# Editing a minibinder against a MarR family regulator

The target is a MarR family transcriptional regulator from Methanosarcinales, or possibly one domain of it.

Target sequence: MNSKIEAGLELISALGAVELEPIEIRDLLYNLISKDFNTIDKILEIAQKEKLLQLTEKTYLITPGASNLEFEKPKIVKQEERATCKFCKKKLSIGYYVVFKSHTYGPYGSSCIRKIYLDHLL

Starting binder, 67 residues: NAIAAVEKALAANNKMFEFEIKTLKQMNKNGKVSKKKAQKIYDKIYKDAKKFHEAAKKLLKKLKAAQ

Folding the sequences together gives this model.
């Protein structure tokens, strides 16, 4: 399992209780994990097989509690800094970082933490 | 009504997107397109589907607020 696949599964396991349309979850993975469509597809395939999510008729339901895969919960760390949001590219005075065991995402504005479905960690 | 029509269009766009990706993956695995070309086609499919999705979601939000 390559590091991008593991990072994608780790991200999915950290999402809040949401349902995502196929375009929405692929957009999330595209922006945060990998632009490679085979990598995105493999992440979704493994996540579904391991029950991190379930494809319904119309949406992906995020179900990390049903999975045998266990990832440490990430933490959100905020820093006062002049930075550019990795998601929306706007200038920030406070950067929010999502800190996983092996990787850190960010900085983001607080509103963009919500747009990547991680605001339940705040 | 208009809300139902937009919701149906959103579902259709997502279904078409999934179908196009599945087809592209099969074409790459069958050797009909290289990985590099398949990625370019994917990026186009993704951008077009995302553009429609965002526009339709915005319209749906406006229609629901007007109810």
């Amino acid at each position: 399992m390559n590091s991008k696949i593991e990072a994608g599964l780790e991200l999915i396991s950290a999402l809040g209780a949401v349902e995502l349309e196929p375009i929405e979850i692929r957009d999330l993975l595209y922006n945060l994990i990998s632009k490679d469509f085979n990598t995105i597809d493999k992440i979704l395939e493994i996540a579904q097989k391991e029950k991190l999510l379930q494809l319904t008729e119309k949406t992906y339901l995020i179900t990390p509690g049903a999975s045998n895969l266990e990832f440490e919960k990430p933490k959100i760390v905020k820093q006062e800094e002049r930075a550019t949001c990795k998601f929306c590219k706007k200038k920030l005075s406070i950067g929010y970082y999502v800190v996983f065991k092996s990787h850190t995402y960010g900085p983001y504005g607080s509103s963009c933490i919500r747009k990547i479905y991680l605001d339940h960690l705040l | 009504n208009a809300i139902a029509a937009v919701e149906k269009a959103l579902a259709a766009n997502n279904k078409m997107f999934e179908f196009e990706i599945k087809t592209l993956k099969q074409m790459n695995k069958n050797g009909k397109v290289s990985k590099k070309k398949a990625q370019k086609i994917y990026d186009k499919i993704y951008k077009d589907a995302k553009k429609f999705h965002e526009a339709a979601k915005k319209l749906l939000k406006k229609l629901k607020a007007a109810q």

The site spans helices and loops of the target, mixing acidic residues (E21, E24, D27, D36, D41) and basic R26 with the greasier P22, I23, Y30 and F37. Two binder helices face it.

All structures and outcomes here are computed predictions about the interface, not measurements. Each variant is built on and compared with the parent sequence, the best design so far. Below, residues belong to the binder unless marked as the target's.

## H53F

Q: H53, on helix 2, lies against target E21, I23 and E24 and hydrogen-bonds to the last. Which way does H53F move predicted binding?

A: Downward. Phenylalanine keeps those neighbors but cannot make the hydrogen bond, a likely cause. Polar contacts from N14, D43 and K57 also disappear.

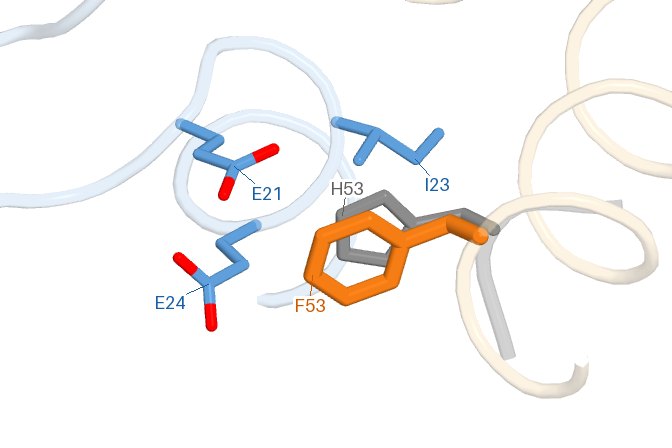
H53F beside target E21, I23 and E24, with the old side chain gray, the new one orange and target residues blue. These views use one predicted model apiece and draw its polar contacts as dashes; some don't hold up in repeat predictions, and the text doesn't count them.

## D48I

Q: D48, on helix 2, has no steady target contact. Does D48I loosen the predicted hold?

A: No, it is about the same. Isoleucine finds no partner either, which probably explains why.

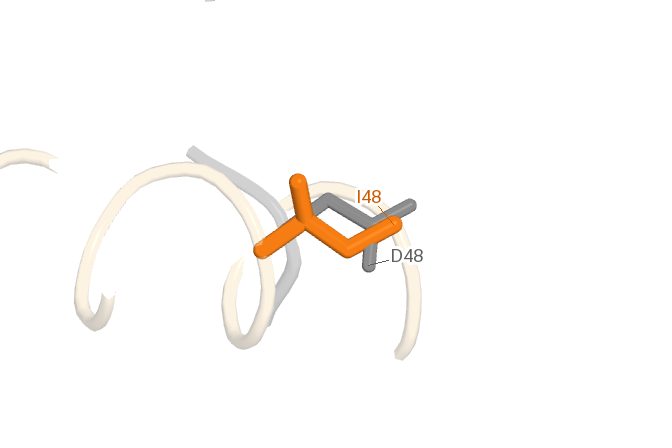
D48I, with no target residue close enough to draw.

## F17A + A38I + Y46A

Q: F17 (helix 1) covers target P22, I23 and R26. On helix 2, A38 meets target F37, while Y46 rests on target Y30 and hydrogen-bonds to target D27. Verdict on F17A + A38I + Y46A?

A: Strongly detrimental in the prediction, with no reliable placement of the binder. Removing two aromatic rings plausibly hollows out the interface, though no edit is isolated.

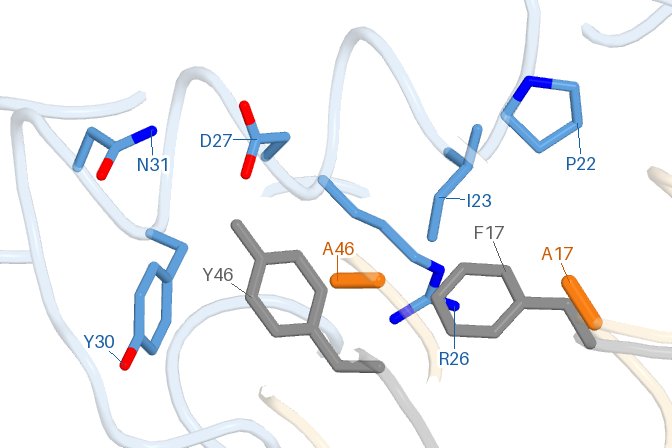
Y46A and F17A with target P22, I23, R26, D27 and Y30.

## E18K + Y42H + Y46P

Q: E18 (helix 1) touches target P22 and forms a salt bridge with target R26. Y42 (helix 2) meets target Y30, F37 and I40, and Y46 meets target D27 and Y30. Is E18K + Y42H + Y46P a gain, loss or wash?

A: A large predicted loss, leaving the bound arrangement uncertain. Proline may disrupt helix 2, and lysine may repel target R26.

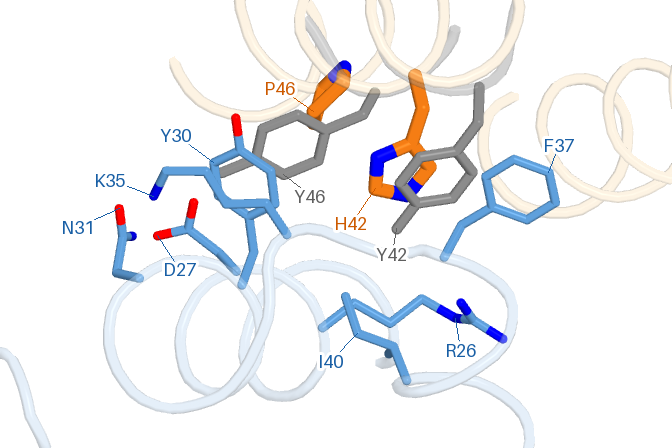
Y42H and Y46P with target D27, Y30, F37 and I40.

## H53I

Q: Is the interaction likely to be reinforced by H53I, which replaces the ring bonded to target E24?

A: No, it is predicted to weaken. Isoleucine touches only target I23. Like phenylalanine, it offers the nearby acids no polar partner, which may be the shared problem.

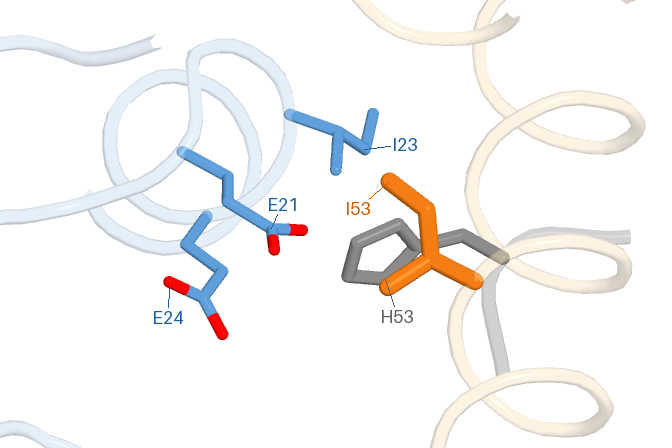
H53I with target E21, I23 and E24.

## I21L + K35Y + Y42H

Q: I21 (helix 1) leans on target R26, K35 (helix 2) pairs with target D36, and Y42 meets target Y30, F37 and I40. Which way does I21L + K35Y + Y42H move predicted binding?

A: Upward, and this becomes the parent sequence. L21 keeps target R26, and H42 keeps target Y30 and F37. Y35 hydrogen-bonds to target D36 and lies against target F37 and N38. The credit cannot be divided among the edits.

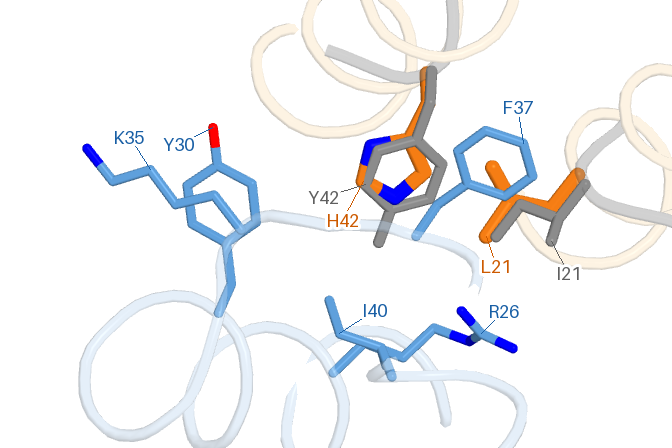
Y42H and I21L with target R26, Y30, F37 and I40.

## L10D

Q: L10, on helix 1, grazes target E21. Does L10D reduce the predicted hold?

A: Yes. Aspartate puts a negative charge near target E21, and K57 loses its salt bridge to that residue. Repulsion is a likely contributor.

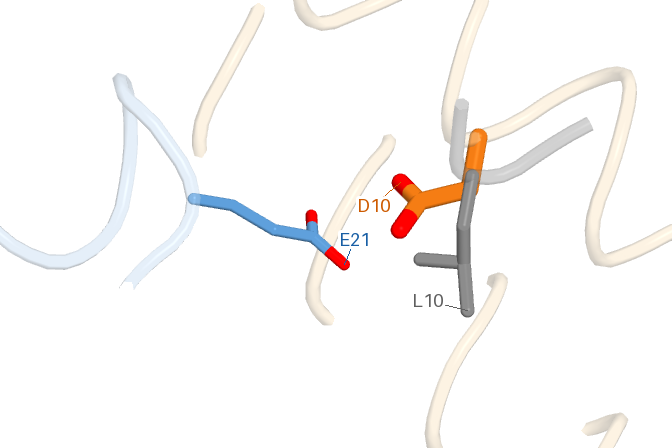
L10D with target E21.

## N14S

Q: N14, on helix 1, sits against target E21 through I23, hydrogen-bonding to target E21 and the backbone of target I23. Verdict on N14S?

A: Neutral, as modelled. The shorter serine only brushes target E21 and P22, suggesting that those bonds are dispensable.

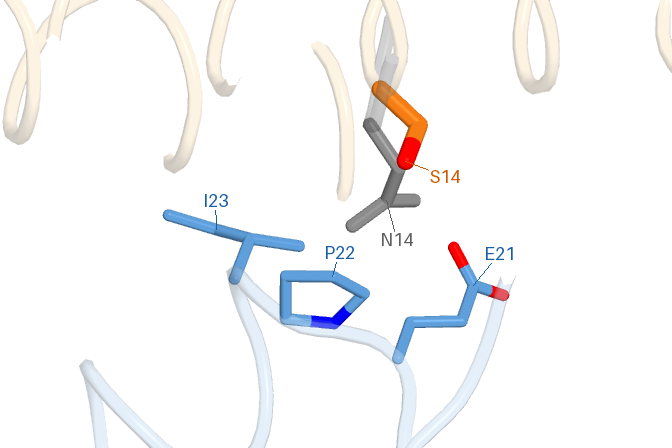
N14S with target E21, P22 and I23.

## N28H

Q: N28, on helix 1, just reaches target F37. Is N28H a gain, loss or wash?

A: A predicted wash. Histidine settles against target F37 while N14 loses touch with target I23. A new contact need not bring a benefit.

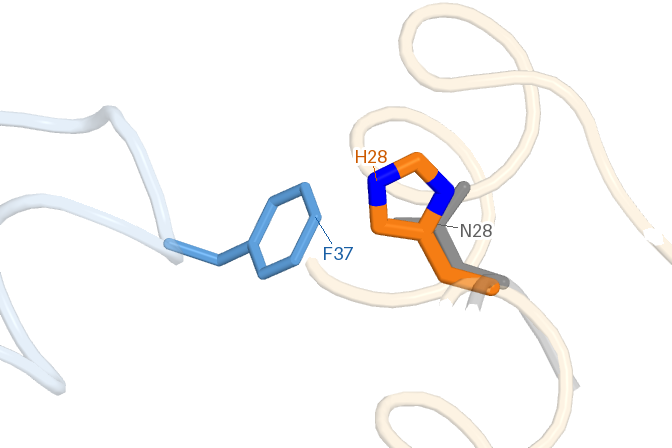
N28H with target F37.

## L10W + E18S + K25F

Q: Along helix 1, L10 grazes target E21, E18 touches target P22, and K25 forms a salt bridge with target D41. Is L10W + E18S + K25F likely to reinforce the interaction?

A: No, it is predicted to undermine it. W10 meets target E21 and F25 spreads over target R26, F37 and D41, but S18 hardly reaches target P22. The added bulk may not repay the lost salt bridge and lost N14 contacts.

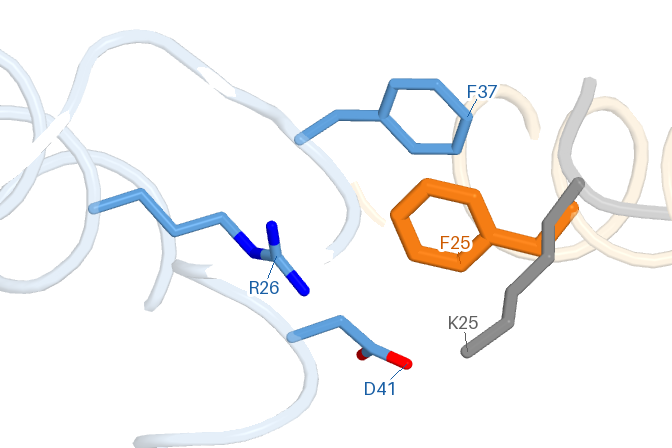
K25F with target R26, F37 and D41.

## A49Y

Q: A49, on helix 2, sits against target I23. Which way does A49Y move predicted binding?

A: Neither way, appreciably. Tyrosine only skims target I23, so its ring apparently adds little useful surface.

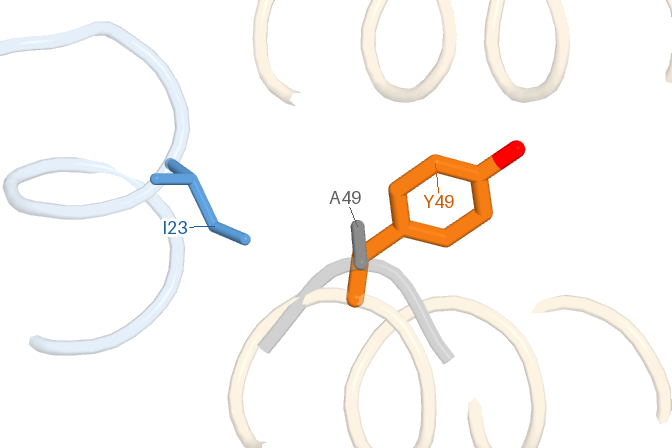
A49Y with target I23.

## Y46K

Q: Y46 lies across target D27 and Y30, hydrogen-bonding to the former. Does Y46K reduce the predicted hold?

A: Yes, although lysine forms a salt bridge with target D27 and still touches target Y30. A flexible charged chain seems a poor substitute for the broad ring.

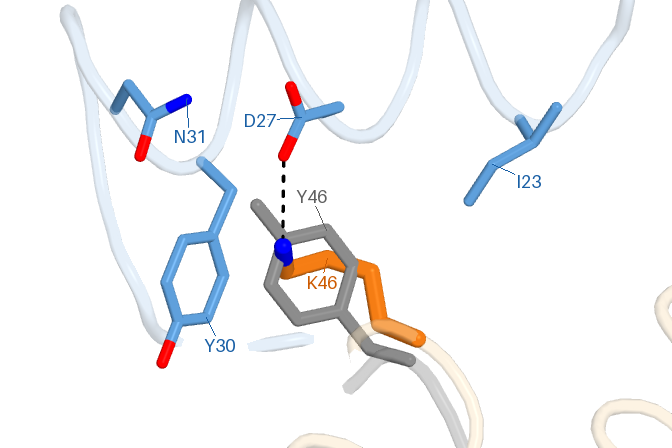
Y46K with target I23, D27, Y30 and N31.

## L10Y + A38V + K50S

Q: L10 grazes target E21, A38 meets target F37, and K50 (helix 2) forms a salt bridge with target D27. Verdict on L10Y + A38V + K50S?

A: Predicted to be strongly detrimental. Y10 hydrogen-bonds to target E21, V38 keeps target F37, and S50 hydrogen-bonds to target D27. Losing the charge pair may hurt, as may a branched side chain at 38.

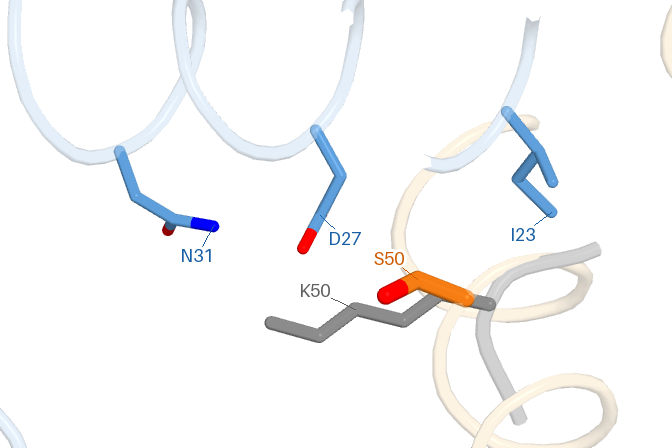
K50S with target I23, D27 and N31.

## Y35D

Q: Y35 bonds to target D36 and rests on target F37 and N38. Is Y35D a gain, loss or wash?

A: A wash in the prediction, though aspartate scarcely reaches target F37. This suggests the tyrosine's contacts are not essential to the earlier gain.

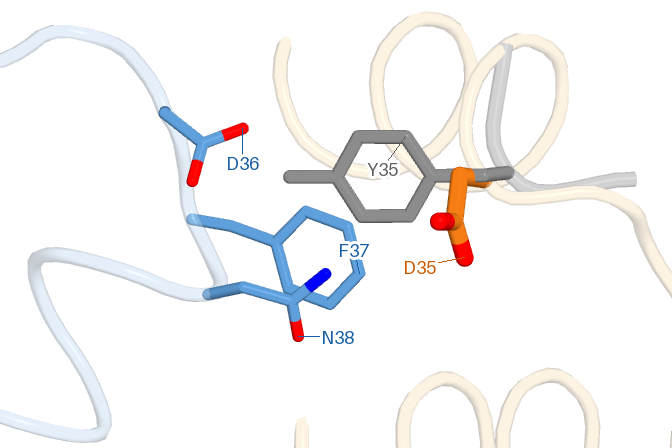
Y35D with target D36, F37 and N38.

## H53I on I21L + K35Y + Y42H

Q: H53 still meets target E21, I23 and E24, bonding to the last. Is H53I likely to reinforce the interaction in this parent sequence?

A: No, predicted binding is far worse, with no dependable placement. Histidine's polar ring again seems important, though the contacts do not explain the larger penalty.

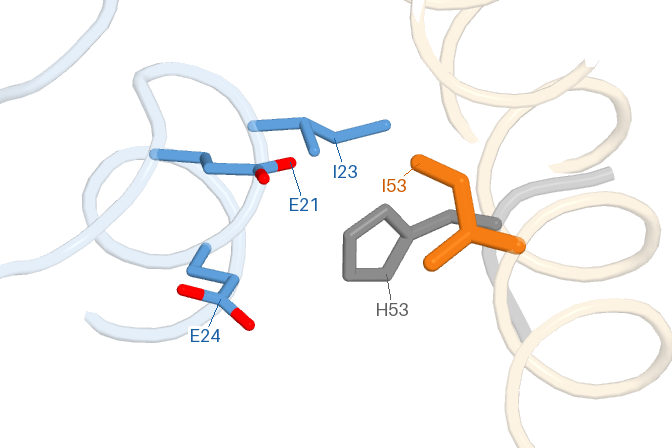
H53I with target E21, I23 and E24.

## L21F + K25M + D43E

Q: L21 leans on target R26, K25 pairs with target D41, and D43 (helix 2) hydrogen-bonds to target Y30. Which way does L21F + K25M + D43E move predicted binding?

A: Sharply downward. F21 reaches target R26, F37 and D41, M25 meets target F37, and E43 only brushes target Y30 and K35. Greasy contact apparently fails to replace the lost polar bonds.

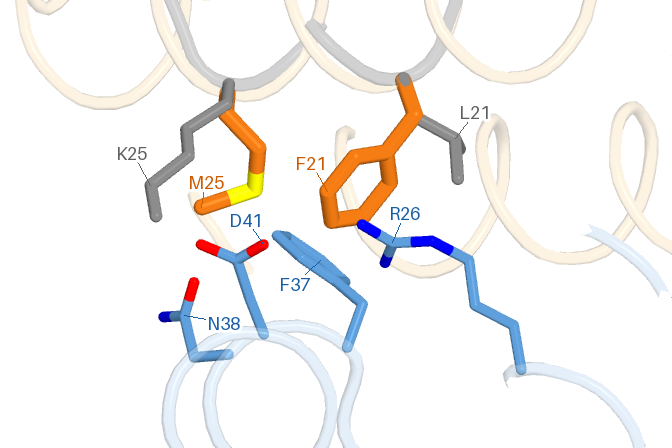
L21F and K25M with target R26, F37, N38 and D41.

## L10Y

Q: L10 makes only glancing contact with target E21. Does L10Y alone reduce the predicted hold?

A: Yes. Tyrosine presses on target E21 while N14 loses target P22 and I23, as in the variant containing L10W. A large ring here may disturb the neighboring fit.

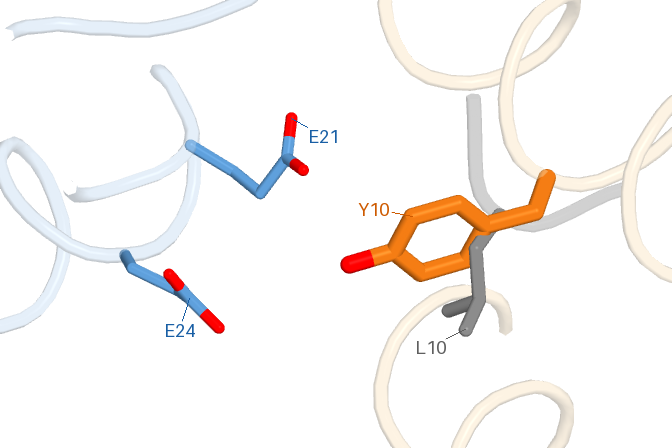
L10Y with target E21 and E24.

## Q39W

Q: Q39, on helix 2, nestles against target D36 and F37 and hydrogen-bonds to the backbone of target K35 and F37. Verdict on Q39W?

A: Strongly detrimental, as modelled. Tryptophan touches and bonds to target D36, but the backbone bonds vanish and the binder shifts. Glutamine's slim amide, both donor and acceptor, probably anchors it here.

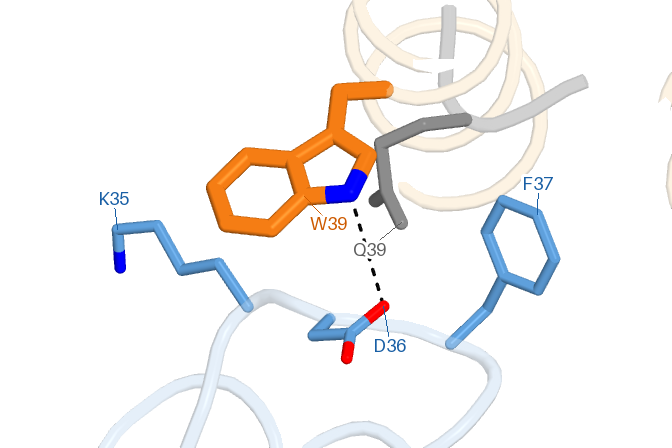
Q39W with target K35, D36 and F37.

## E18L

Q: In the parent sequence, E18 touches target P22 without its original salt bridge. Is E18L a gain, loss or wash?

A: A predicted gain, and the edit is kept. Leucine also rests on target P22, and probably suits that nonpolar ring better than a charged side chain does. K50 gains contact with target I23, and H53 a hydrogen bond to target E21.

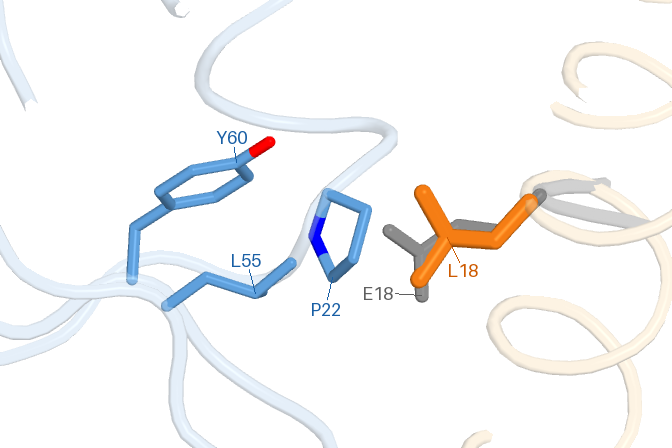
E18L with target P22, L55 and Y60.

## What this target wants

The best design carries E18L + I21L + K35Y + Y42H. It is predicted to bind better than the start, with a confidently modelled interface.

Final sequence: NAIAAVEKALAANNKMFLFELKTLKQMNKNGKVSYKKAQKIHDKIYKDAKKFHEAAKKLLKKLKAAQ

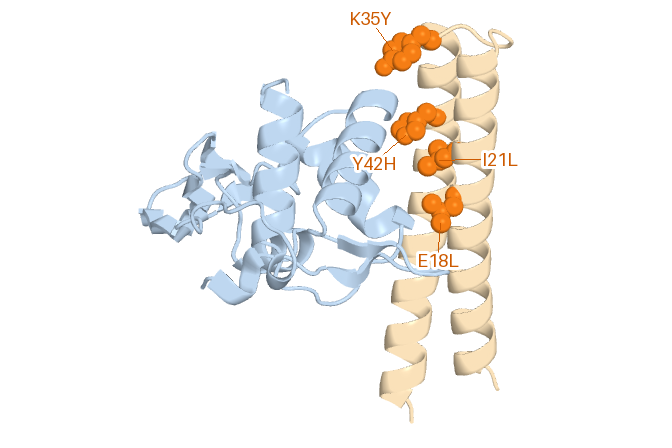
The final complex, with the target pale blue, the binder pale orange and the side chains of E18L + I21L + K35Y + Y42H as orange spheres.

The predictions favor three anchors on helix 2: glutamine at 39 to bond with the target's backbone, tyrosine at 46 across target D27 and Y30, and histidine at 53 beside target E21 and E24. On helix 1, they favor leucine at 18 against target P22.

Evidence is less direct for F17, L21, A38 and H42 as packing residues, and for K25, D43 and K50 as polar ones, since these change only in combinations. Positions 14, 28, 35, 48 and 49 tolerate the single edits tried.

The predictions disfavor acidic or aromatic residues at 10, tryptophan at 39, loss of the ring at 46, and purely hydrophobic side chains at 53.